# Fitting an antibody to a charged surface of vitellogenin-1

A surface that mixes leucine and isoleucine with lysines and carboxylates poses an awkward chemical problem. A binder gains by covering the greasy side chains, but in doing so it risks stripping water from their charged neighbours, which then need new polar partners. The site considered here, a set of strands and loops on vitellogenin-1 (vit-1), a yolk protein precursor from Caenorhabditis elegans, has just this mixture.

The target sequence: SVCKVQKNQIRTFDDVLYNTPLTTCYSLIAKDCSEEPTFAVLSKKTEKNSEEMIIKVIRGEQEIVAQLQNEEIRVKVDGKKILSEDYSAHQIERLGESDIVIELPEGEVRFDGYTIKTQLPSYSRKNQLCGLCGNNDDESTNEFYTSDNTETKDIEEFHRSYLLKNEECE

The starting antibody Fv: VH: EVQLVQSGAEVKKPGSSVKVSCKASGGTFSNYAISWVRQAPGQGLEWMGVIIPIFGTANYAQKFQGRVTITADESTSTAYMELSSLRSEDTAVYYCARGKYRGYYFDYWGQGTLVTVSS VL: NFMLTQPHSVSESPGKTVTISCTRSSGSIASYYVQWYQQRPGSAPTTVIYEDNQRPSGVPDRFSGSIDSSSNSASLTISGLKTEDEADYYCQSYDSSTHWVVFGGGTKLTVL

The predicted pose of the binder on its target:
């Protein structure tokens, strides 16, 4: 299953397409919402009217932040810049100057500054995923569950429930 | 070989506007970011803002918000910086500089354009 | 926003080594790449170091850059000084959260 985020659109793990303009506040894209979470993927816009994004991946106790700078992906691990020759030590693969893959426990995230592709095995943790990418349960009708696991048909309510709003972003 | 060629020196009165051009030659323009950096006499470098022509987006330093407009014309490989409401402290050499994508490191600089603001 | 502080001037004899510091006022110097530009009188700047310690093609290997997290500073080191190295030198960094470019105040290098 693949969830794709680009151009203010999300195609969920269950192949549902909807418009959700990300903001300069982080939104939860996909998370292991089991009793023992193993990863979370978050994203925000670099600025209000940009299609360019910043991605944050939480993997175990490690935080990975990536964004495009000067046509190259720049990566920080736990706040420290790392060089591309050190990516493999952090389970990160550079596919090109602007394209990386970040390993997850049972999948991967591919990011190039403008597109986020989160890929998980189809058999992995059904109904235990949460976020804007849906729950990966092979049912398109139950994909709009808010962060408190309440079903909604209102896409704005759904999006707001995964938005991490604070004083420094909009 | 890539070159950035800027428009010539200008003398302006306070309260007027200036528009400086920066033409890229010897290569394509749209895949790069163009920043504008100024330098007052005897002073250091001051970043004003950037445009990424392929996305058409511009971003400005807070000091210049509301007074500066940076634009690009892909068909002529030319970027423009317009500074309005000129004051005597805007007297400076204005440089354009090219960087990959967001322009956060500059690989080529224009020759500079002296703008003198005096009554 | 943060500031990058450089010494106003440095001088050293031909053949010797000089180090120009660039200290960041808030946040970590190691969080963002640092560039160094050389500017000779009457000329546009040129890049001598990018991404902390990389040299563009054509820049001699006697130019080097480094980062010191403990002093929260970057350094440009020029060994085997030559008279043509006499110039102003600027460090530069970037803040991804605001998308702003910050230059240091500049250092005048005199080769006596």
């Amino acid at each position: 299953s693949v969830c794709k985020v680009q151009k203010n659109q999300i195609r969920t793990f269950d192949d549902v397409l909807y418009n959700t303009p990300l903001t300069t506040c982080y939104s939860l894209i996909a998370k292991d919402c089991s009793e023992e979470p193993t990863f979370a993927v978050l994203s925000k816009k670099t600025e209000k009217n940009s299609e360019e994004m910043i991605i944050k991946v939480i993997r175990g106790e490690q935080e990975i932040v990536a964004q495009l700078q000067n046509e190259e992906i720049r990566v920080k691990v736990d706040g420290k810049k790392i060089l591309s020759e050190d990516y493999s030590a952090h389970q990160i693969e550079r596919l090109g100057e602007s394209d990386i893959v970040i390993e997850l426990p049972e999948g991967e995230v591919r990011f190039d500054g403008y597109t986020i592709k989160t890929q998980l095995p189809s058999y992995s943790r059904k109904n235990q995923l949460c976020g804007l990418c849906g729950n990966n349960d092979d049912e398109s009708t139950n994909e709009f569950y808010t962060s408190d696991n309440t079903e909604t048909k209102d896409i704005e309510e759904f999006h707001r429930s995964y938005l991490l709003k604070n004083e420094e972003c909009e | 070989e890539v070159q950035l060629v800027q428009s010539g020196a200008e003398v302006k009165k306070p309260g007027s506007s200036v528009k400086v051009s920066c033409k890229a030659s010897g290569g394509t323009f749209s895949n790069y970011a163009i920043s504008w950096v100024r330098q007052a006499p005897g002073q250091g470098l001051e970043w004003m803002g950037v445009i990424i022509p392929i996305f058409g987006t511009a971003n400005y330093a807070q000091k210049f918000q509301g007074r500066v407009t940076i634009t690009a014309d892909e068909s002529t490989s030319t970027a423009y910086m317009e500074l309005s409401s000129l004051r005597s402290e805007d007297t400076a050499v204005y440089y354009c500089a090219r960087g990959k994508y967001r322009g956060y490191y500059f690989d080529y600089w224009g020759q500079g354009t002296l703008v003198t603001v005096s009554s | 926003n943060f500031m990058l502080t450089q010494p106003h001037s440095v001088s050293e004899s031909p053949g010797k080594t000089v180090t120009i510091s660039c200290t960041r006022s808030s946040g970590s110097i190691a969080s963002y790449y640092v560039q160094w530009y050389q500017q000779r009188p009457g000329s546009a700047p040129t890049t001598v170091i990018y991404e902390d310690n990389q040299r563009p093609s054509g820049v001699p290997d006697r130019f080097s850059g480094s980062i010191d997290s403990s002093s929260n500073s970057a350094s440009l080191t020029i060994s085997g000084l030559k008279t043509e190295d006499e110039a102003d030198y600027y460090c530069q960094s970037y803040d991804s959260s605001t998308h702003w470019v910050v230059f240091g105040g500049g250092t005048k290098l005199t080769v006596l």

Every structure and outcome below is computed, and none is measured. Binder residues carry H: for the heavy chain or L: for the light chain, while target residues have no prefix. Numbering runs sequentially along each chain and follows no antibody scheme. Each round mutates the current lead, beginning with a starting design that cannot be placed reliably on the target.

## The heavy-chain loops around K56 and D78

Round 1 introduces H:N31D and H:V50S. Next to the starting design, this variant is predicted to bind far better. A defined complex appears, in which H:D31 of CDR-H1 rests against Y26 and forms a salt bridge with K56, while H:S50 of CDR-H2 makes no lasting target contact. Pairing a carboxylate with a lysine is a plausible gain, but the two mutations cannot be judged separately. Both enter the current lead.

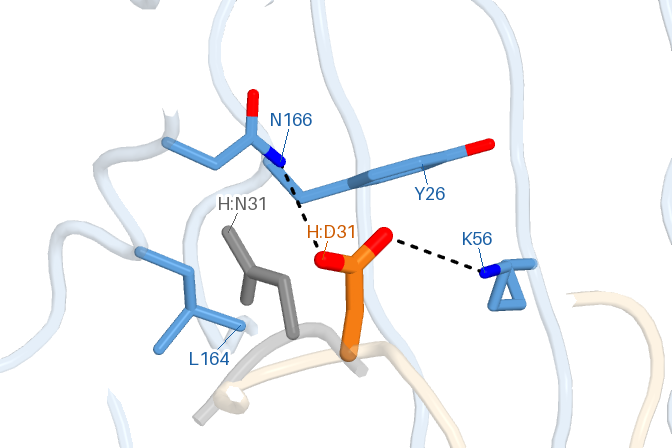
H:N31D near Y26, K56, L164 and N166, with the old binder overlaid on the new pose; the old side chain is gray, the new one orange and the target's residues blue. These views use one predicted model apiece and draw its polar contacts as dashes; the description keeps to bonds found in a majority of the models.

Round 2 combines H:D31N, H:S50V and H:Y104D. The modelled hold on the target becomes far looser. In the lead, H:Y104 of CDR-H3 lies against D78 and hydrogen bonds to it, whereas the variant has no dependable placement. An aspartate could repel D78, but both round 1 mutations are also undone, which may be explanation enough. The lead stays.

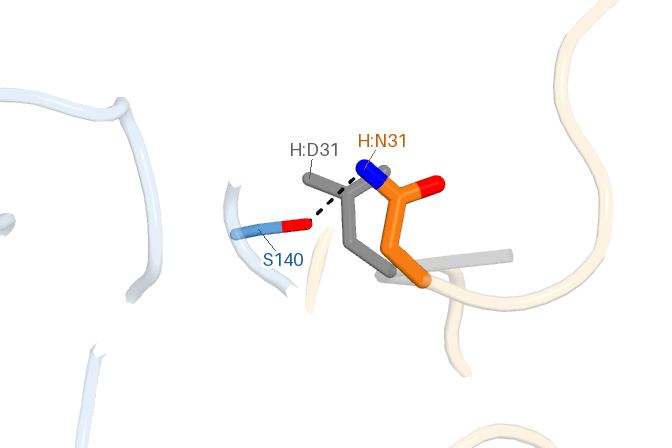
H:D31N with target S140, the old binder overlaid on the new pose.

Round 3 tries H:D31T, H:S50V and H:Y104S. In summary, it is a large predicted setback. Again the complex is unresolved. Threonine cannot replace the salt bridge to K56, and serine lacks tyrosine's reach toward D78, though the blame cannot be assigned to one mutation. None is kept.

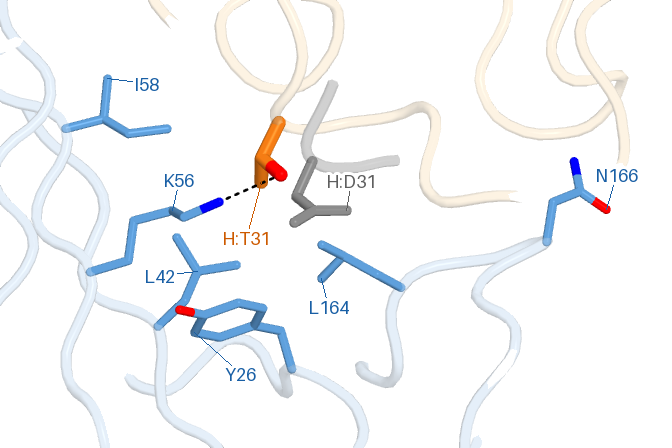
H:D31T among Y26, L42, K56, I58, L164 and N166.

For round 4, consider H:S50V with H:Y104S, a pair expected to worsen binding greatly. The binder loses its settled position even though H:D31 remains. That aspartate therefore seems unable to anchor this combination, and the round 1 design stays in front.

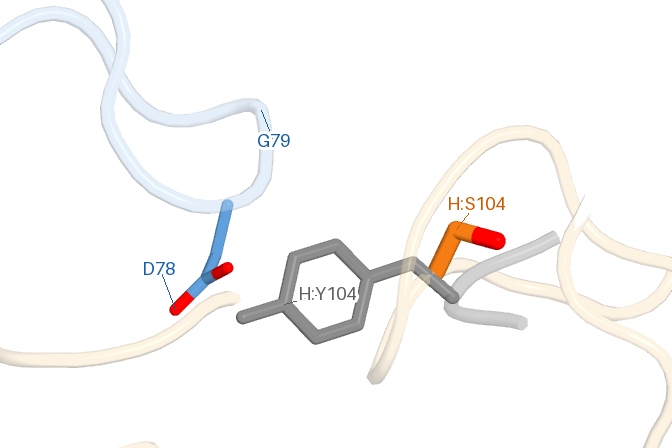
H:Y104S beside D78 and G79.

Round 5 brings together H:D31N, H:S50V, H:T57K, H:Y104S and L:Y32N. Compared with the current lead, the variant binds far better in the prediction. H:N31 gives up the salt bridge and Y26, instead touching L164 and hydrogen bonding to K56 through its backbone. Position H:50 stays out of steady contact, and positions H:57, H:104 and L:32 only graze P37, D78 and K80, respectively.

Elsewhere, H:I54 settles onto L28 and L42, and H:N59 meets E61, while H:T28 loses a hydrogen bond to the K165 backbone and H:Y101 leaves D78. The new hydrophobic burial suggests a better seating of the whole Fv. H:V50 and H:S104 also appear in round 4, so their value evidently depends on their company. All five mutations go forward.

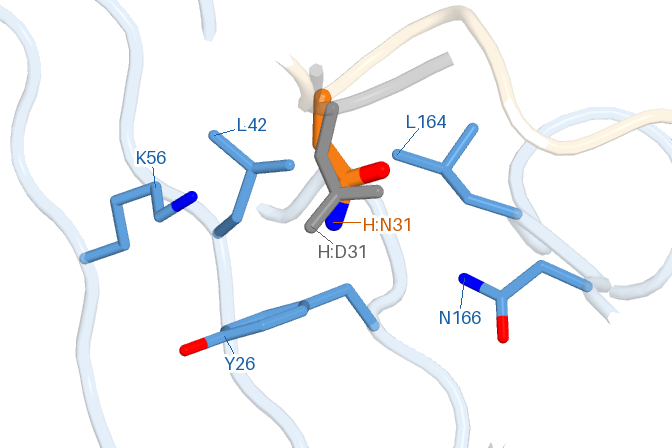
H:D31N among Y26, L42, K56, L164 and N166.

## CDR-H1 along the L164 to E168 loop

Round 6 makes H:T28I, H:K57T and H:G99S. The computed effect is a looser hold. H:I28 adds L164 to the existing N166 contact, H:T57 hydrogen bonds to the P37 backbone, and position H:99 still has no regular partner. Despite further gains at G60, E63 and D78, H:I54 leaves L28, H:S30 leaves L164 and H:Y32 loses its hydrogen bond to E168. These losses may outweigh the gains, and the variant is set aside.

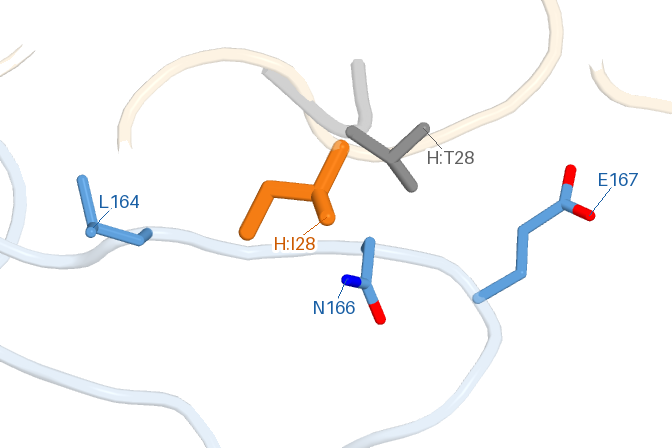
H:T28I beside L164, N166 and E167.

Round 7 tests H:T28P, H:V50A and H:K57T. The predicted verdict is a neutral change. Proline touches E168 as well as N166, while H:50 and H:57 remain as marginal as before. New contacts at G60 and Q62 come with the loss of the H:Y32 bond to E168 and of H:I52 against E63. The trade looks even, and the lead stands.

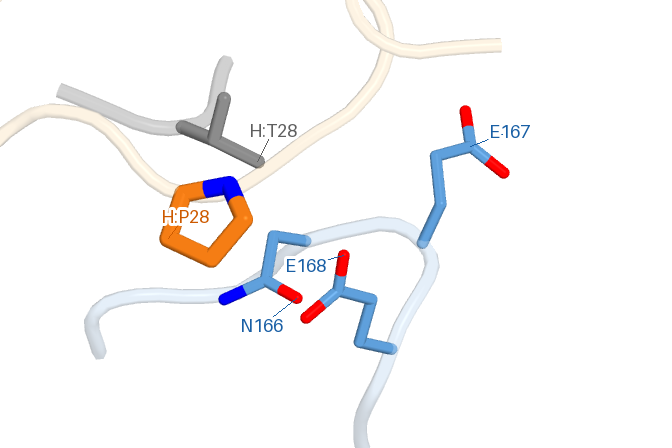
H:T28P beside N166, E167 and E168.

In round 8, take H:T28P with H:S104T, which together are predicted to weaken binding sharply. This time proline reaches only N166, and H:T104 skims D78 much as serine does. H:K57 gains a salt bridge to E36, but H:Y32, H:I52 and H:N59 lose their respective contacts with E168, E63 and E61. Since round 7 tolerates the proline, suspicion falls on the threonine, whose branched side chain might disturb CDR-H3. Neither is adopted.

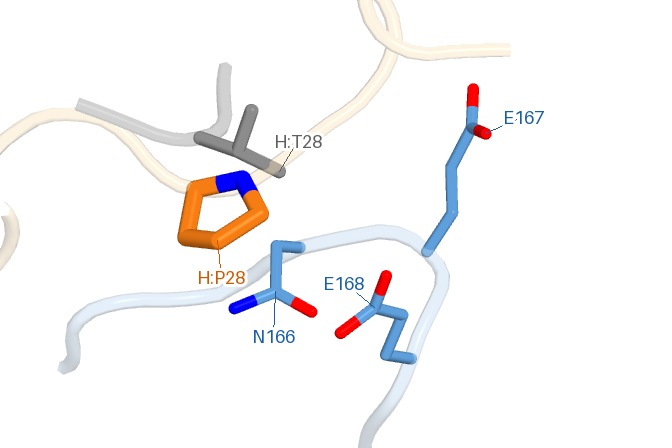
H:T28P with target residues N166, E167 and E168.

Round 9 combines H:T28P, H:K57T and H:G99A. Against the current lead, this variant is expected to bind better. H:P28 spans N166 and E168, and the neighbouring H:G27 backbone gains a hydrogen bond to E167, although H:Y32 releases E168. H:T57 only brushes P37, and H:A99 has no persistent target contact.

Both proline and the replacement of glycine restrict backbone motion, so the loops may be better prepared for binding. This variant differs from round 7 at both H:50 and H:99, so the alanine cannot take sole credit. It becomes the current lead.

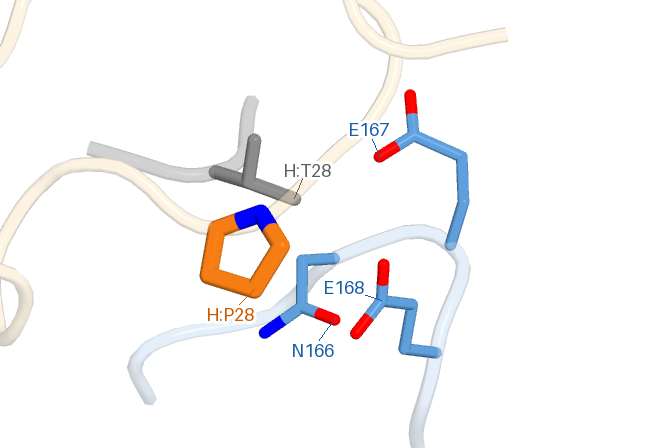
H:T28P next to the stretch from N166 to E168.

Round 10 applies H:P28T, H:A99G and H:K100R. The predicted grip is far looser. In the lead, H:P28 lies along N166 and E168 and H:K100 sits at the fringe of K56 and E63; afterward, no trustworthy arrangement emerges. The two reversions restore residues that work in round 5, which hints that the bulkier arginine fits poorly, although it is not tested alone. The lead is unchanged.

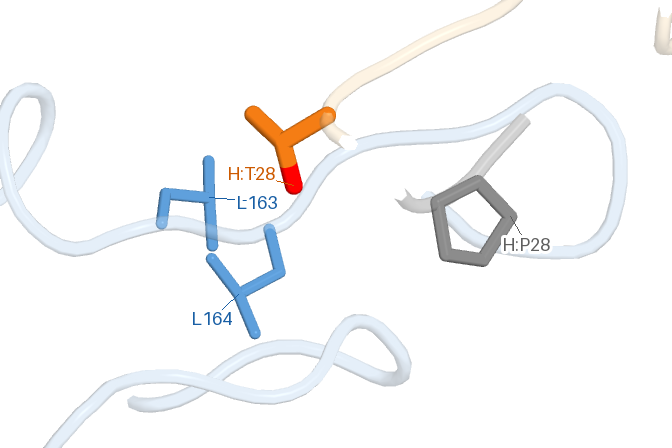
H:P28T with L163 and L164, the old binder overlaid on the new pose.

## The patch around Y26, L42 and K56

Round 11 tests H:N31D alone. It amounts to a neutral change in predicted binding. The aspartate keeps the L164 contact and the backbone hydrogen bond to K56, then adds Y26 and a salt bridge with K56. Taking charged groups out of water has a cost, which may cancel the attraction here. The lead retains asparagine.

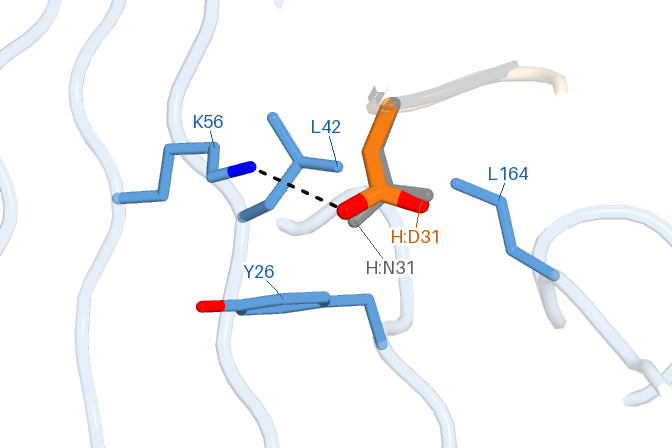
H:N31D among Y26, L42, K56 and L164.

For round 12, consider H:N31D with H:V50A, which tends to leave modelled binding alone. H:D31 again gains Y26 and the salt bridge, but L164 passes from it to H:I54. H:A50, like the valine, has no stable target partner, and L:H99 gains a hydrogen bond to the E61 backbone. These additions bring no clear advantage, and the pair is not kept.

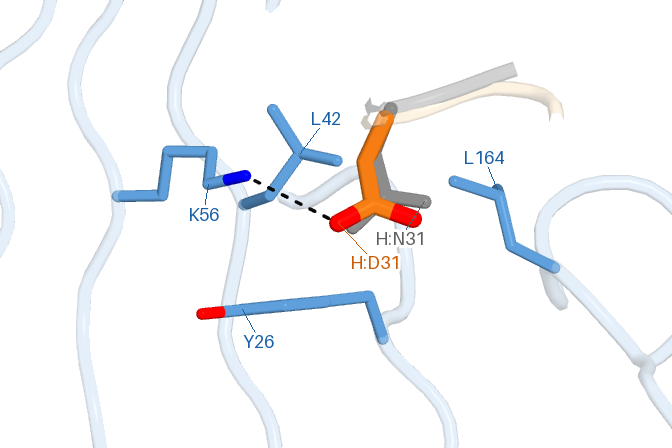
H:N31D with Y26, L42, K56 and L164 around it.

Round 13 makes the single mutation H:I54M in CDR-H2. The variant and the current lead are predicted to bind about equally well. Methionine preserves the backbone hydrogen bond to K31 and the L42 contact but misses L28. Other residues gain contacts at A40 and K56 and lose them at L164 and D78. The patch seems to accept another hydrophobic shape, though isoleucine stays.

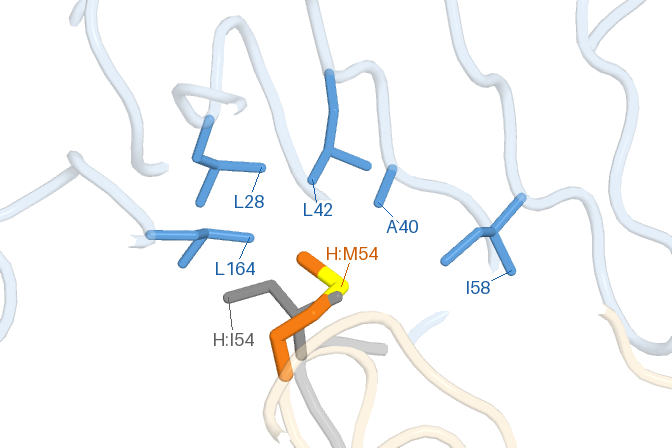
H:I54M among L28, A40, L42, I58 and L164.

Round 14 joins H:N31D and H:V50A with L:N32H. The computed hold is neither tighter nor looser. The two heavy-chain residues behave as in round 12. In CDR-L1, histidine turns a glancing approach to K80 into real packing and hydrogen bonds to the D78 backbone. L:Y33 gains G79 and K81, but the L:S31 backbone loses its bond to K80, perhaps offsetting some of the benefit. Nothing is carried forward.

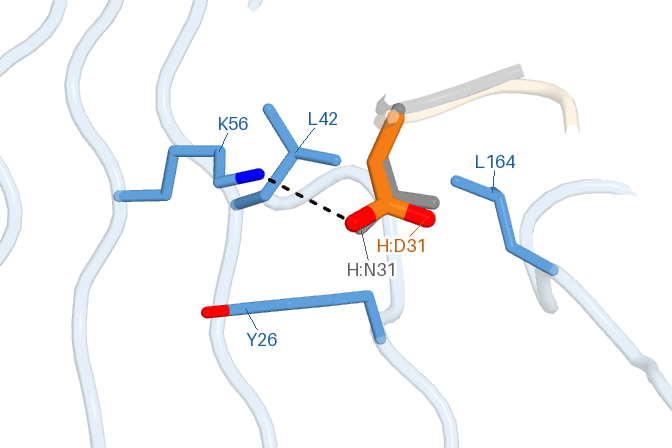
H:N31D near Y26, L42, K56 and L164.

Round 15 joins H:N31D and H:V50A with H:Y105A. Overall, this is a slight predicted improvement. H:D31 adds Y26 and the K56 salt bridge while keeping L164, which H:I54 now also touches; the L:S31 bond to K80 disappears. Neither H:50 nor H:105 engages the target steadily, before or after.

Only H:Y105A separates this variant from round 12, so removing that ring seems to supply the small edge in this setting. The contacts do not show how. All three mutations enter the current lead.

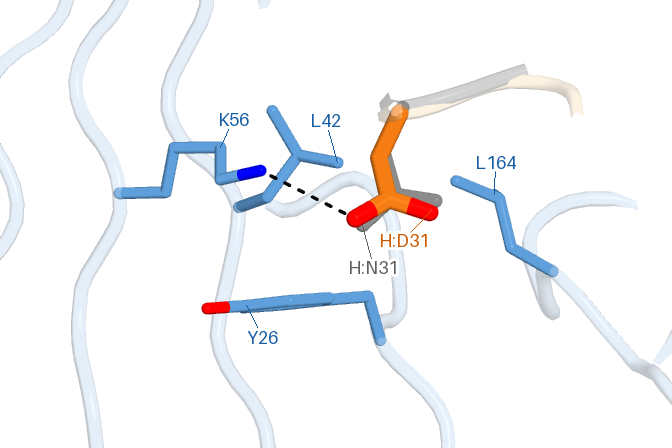
H:N31D and the target's Y26, L42, K56 and L164.

## CDR-H3 and the light chain near E61 and D78

In round 16, take H:A99S, H:Y108I and L:N32H, a set expected to leave binding about where it is. Neither heavy-chain position has a consistent target contact in either form. Histidine again lies against K80 and bonds to the D78 backbone, where asparagine only skirts K80. As in round 14, closer contact here yields no net gain, and the lead holds.

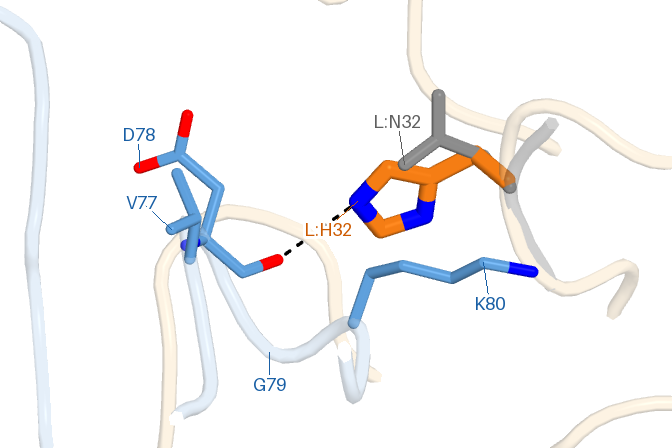
L:N32H beside V77, D78, G79 and K80.

Round 17 tests H:R102P alone. Beside the current lead, the variant binds about equally well in the model. Arginine hydrogen bonds to the G60 and E61 backbones, bonds to E63 through its own backbone, and lies against E61, E63 and D78. Proline keeps only the packing with E63 and D78. L:H99 gains a hydrogen bond to D78, while H:I54 leaves L164 and H:Y101 leaves E63. A stiffer loop might compensate, or the arginine's bonds may be worth little in competition with water. Arginine remains.

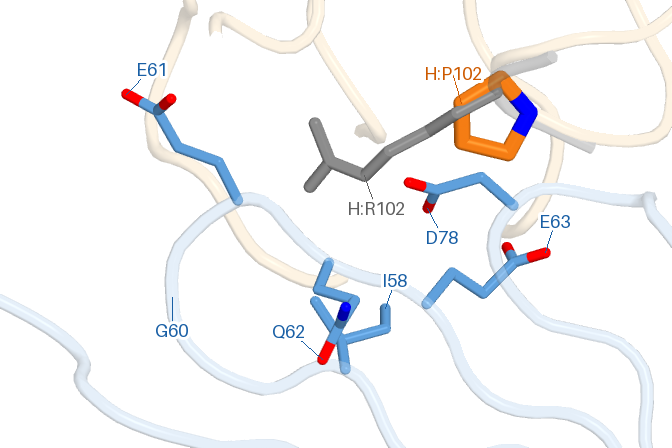
H:R102P among I58, G60, E61, Q62, E63 and D78.

Round 18 combines H:A58P, L:T98N and L:W100L. The expected hold is essentially unchanged. Position L:98 of CDR-L3 stays at the edge of E61, and the other two remain without regular target partners. H:T57 gains a hydrogen bond to the P37 backbone, while H:N59 leaves E61 and L:Y94 loses its bond to D78. These peripheral mutations appear tolerated, but none is kept.

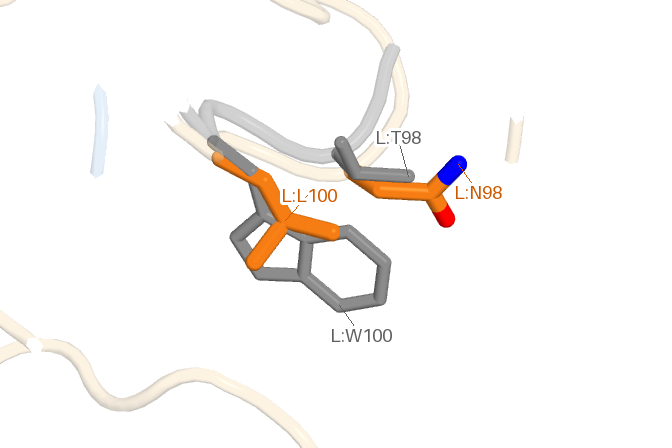
L:T98N and L:W100L, with no target residue close enough to draw.

## The interface as a whole

The best design overall comes from round 15, with a confidently modelled interface and far better predicted binding than the start. It carries H:T28P, H:N31D, H:V50A, H:G99A, H:Y104S, H:Y105A and L:Y32N.

Its sequence: VH: EVQLVQSGAEVKKPGSSVKVSCKASGGPFSDYAISWVRQAPGQGLEWMGAIIPIFGTANYAQKFQGRVTITADESTSTAYMELSSLRSEDTAVYYCARAKYRGSAFDYWGQGTLVTVSS VL: NFMLTQPHSVSESPGKTVTISCTRSSGSIASNYVQWYQQRPGSAPTTVIYEDNQRPSGVPDRFSGSIDSSSNSASLTISGLKTEDEADYYCQSYDSSTHWVVFGGGTKLTVL

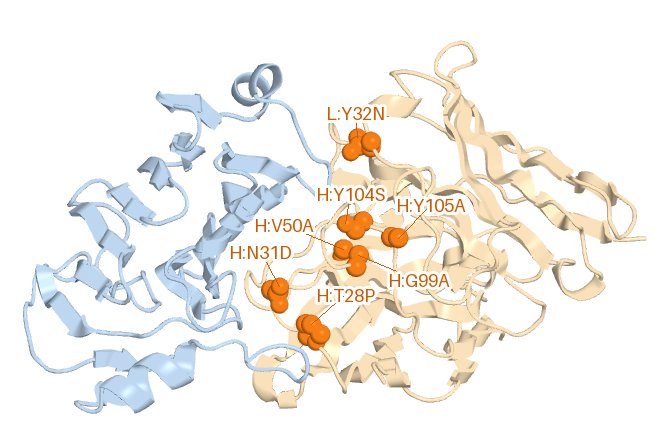
The final complex, with the target pale blue, the binder pale orange and the side chains that differ from the start as orange spheres.

The predictions favor a hydrophobic CDR-H2 tip. H:I54 covers L28, L42 and L164, H:I52 meets I58, and H:F55 lies across P37 to F39, I58 and G60, with the backbones of H:I54 and H:F55 bonding to K31. Methionine serves about as well at H:54. In CDR-H1, the favored arrangement puts proline at H:28 along N166 and E168, and either asparagine or aspartate at H:31 beside K56, where the salt bridge appears optional.

The charged side of the site is met largely by aromatic rings and backbone hydrogen bonds. H:Y101 covers E63, V65 and G79, H:G103 and L:Y94 bond to D78, L:A30 and L:Y33 engage K80, and L:H99 rests on E61 and Q62. These residues are never varied, so their importance is inferred from the structure. Position H:102 accepts arginine or proline.

Behind these contacts, the predictions favor a combination of small residues: alanine at H:99 and H:105, and serine at H:104 in the company of asparagine or histidine at L:32. They argue for caution with aspartate or threonine at H:104, arginine at H:100 and isoleucine at H:28, although each appears only alongside other mutations. Above all, they give little reason to add a polar contact for its own sake, since new salt bridges and hydrogen bonds repeatedly leave computed binding no better.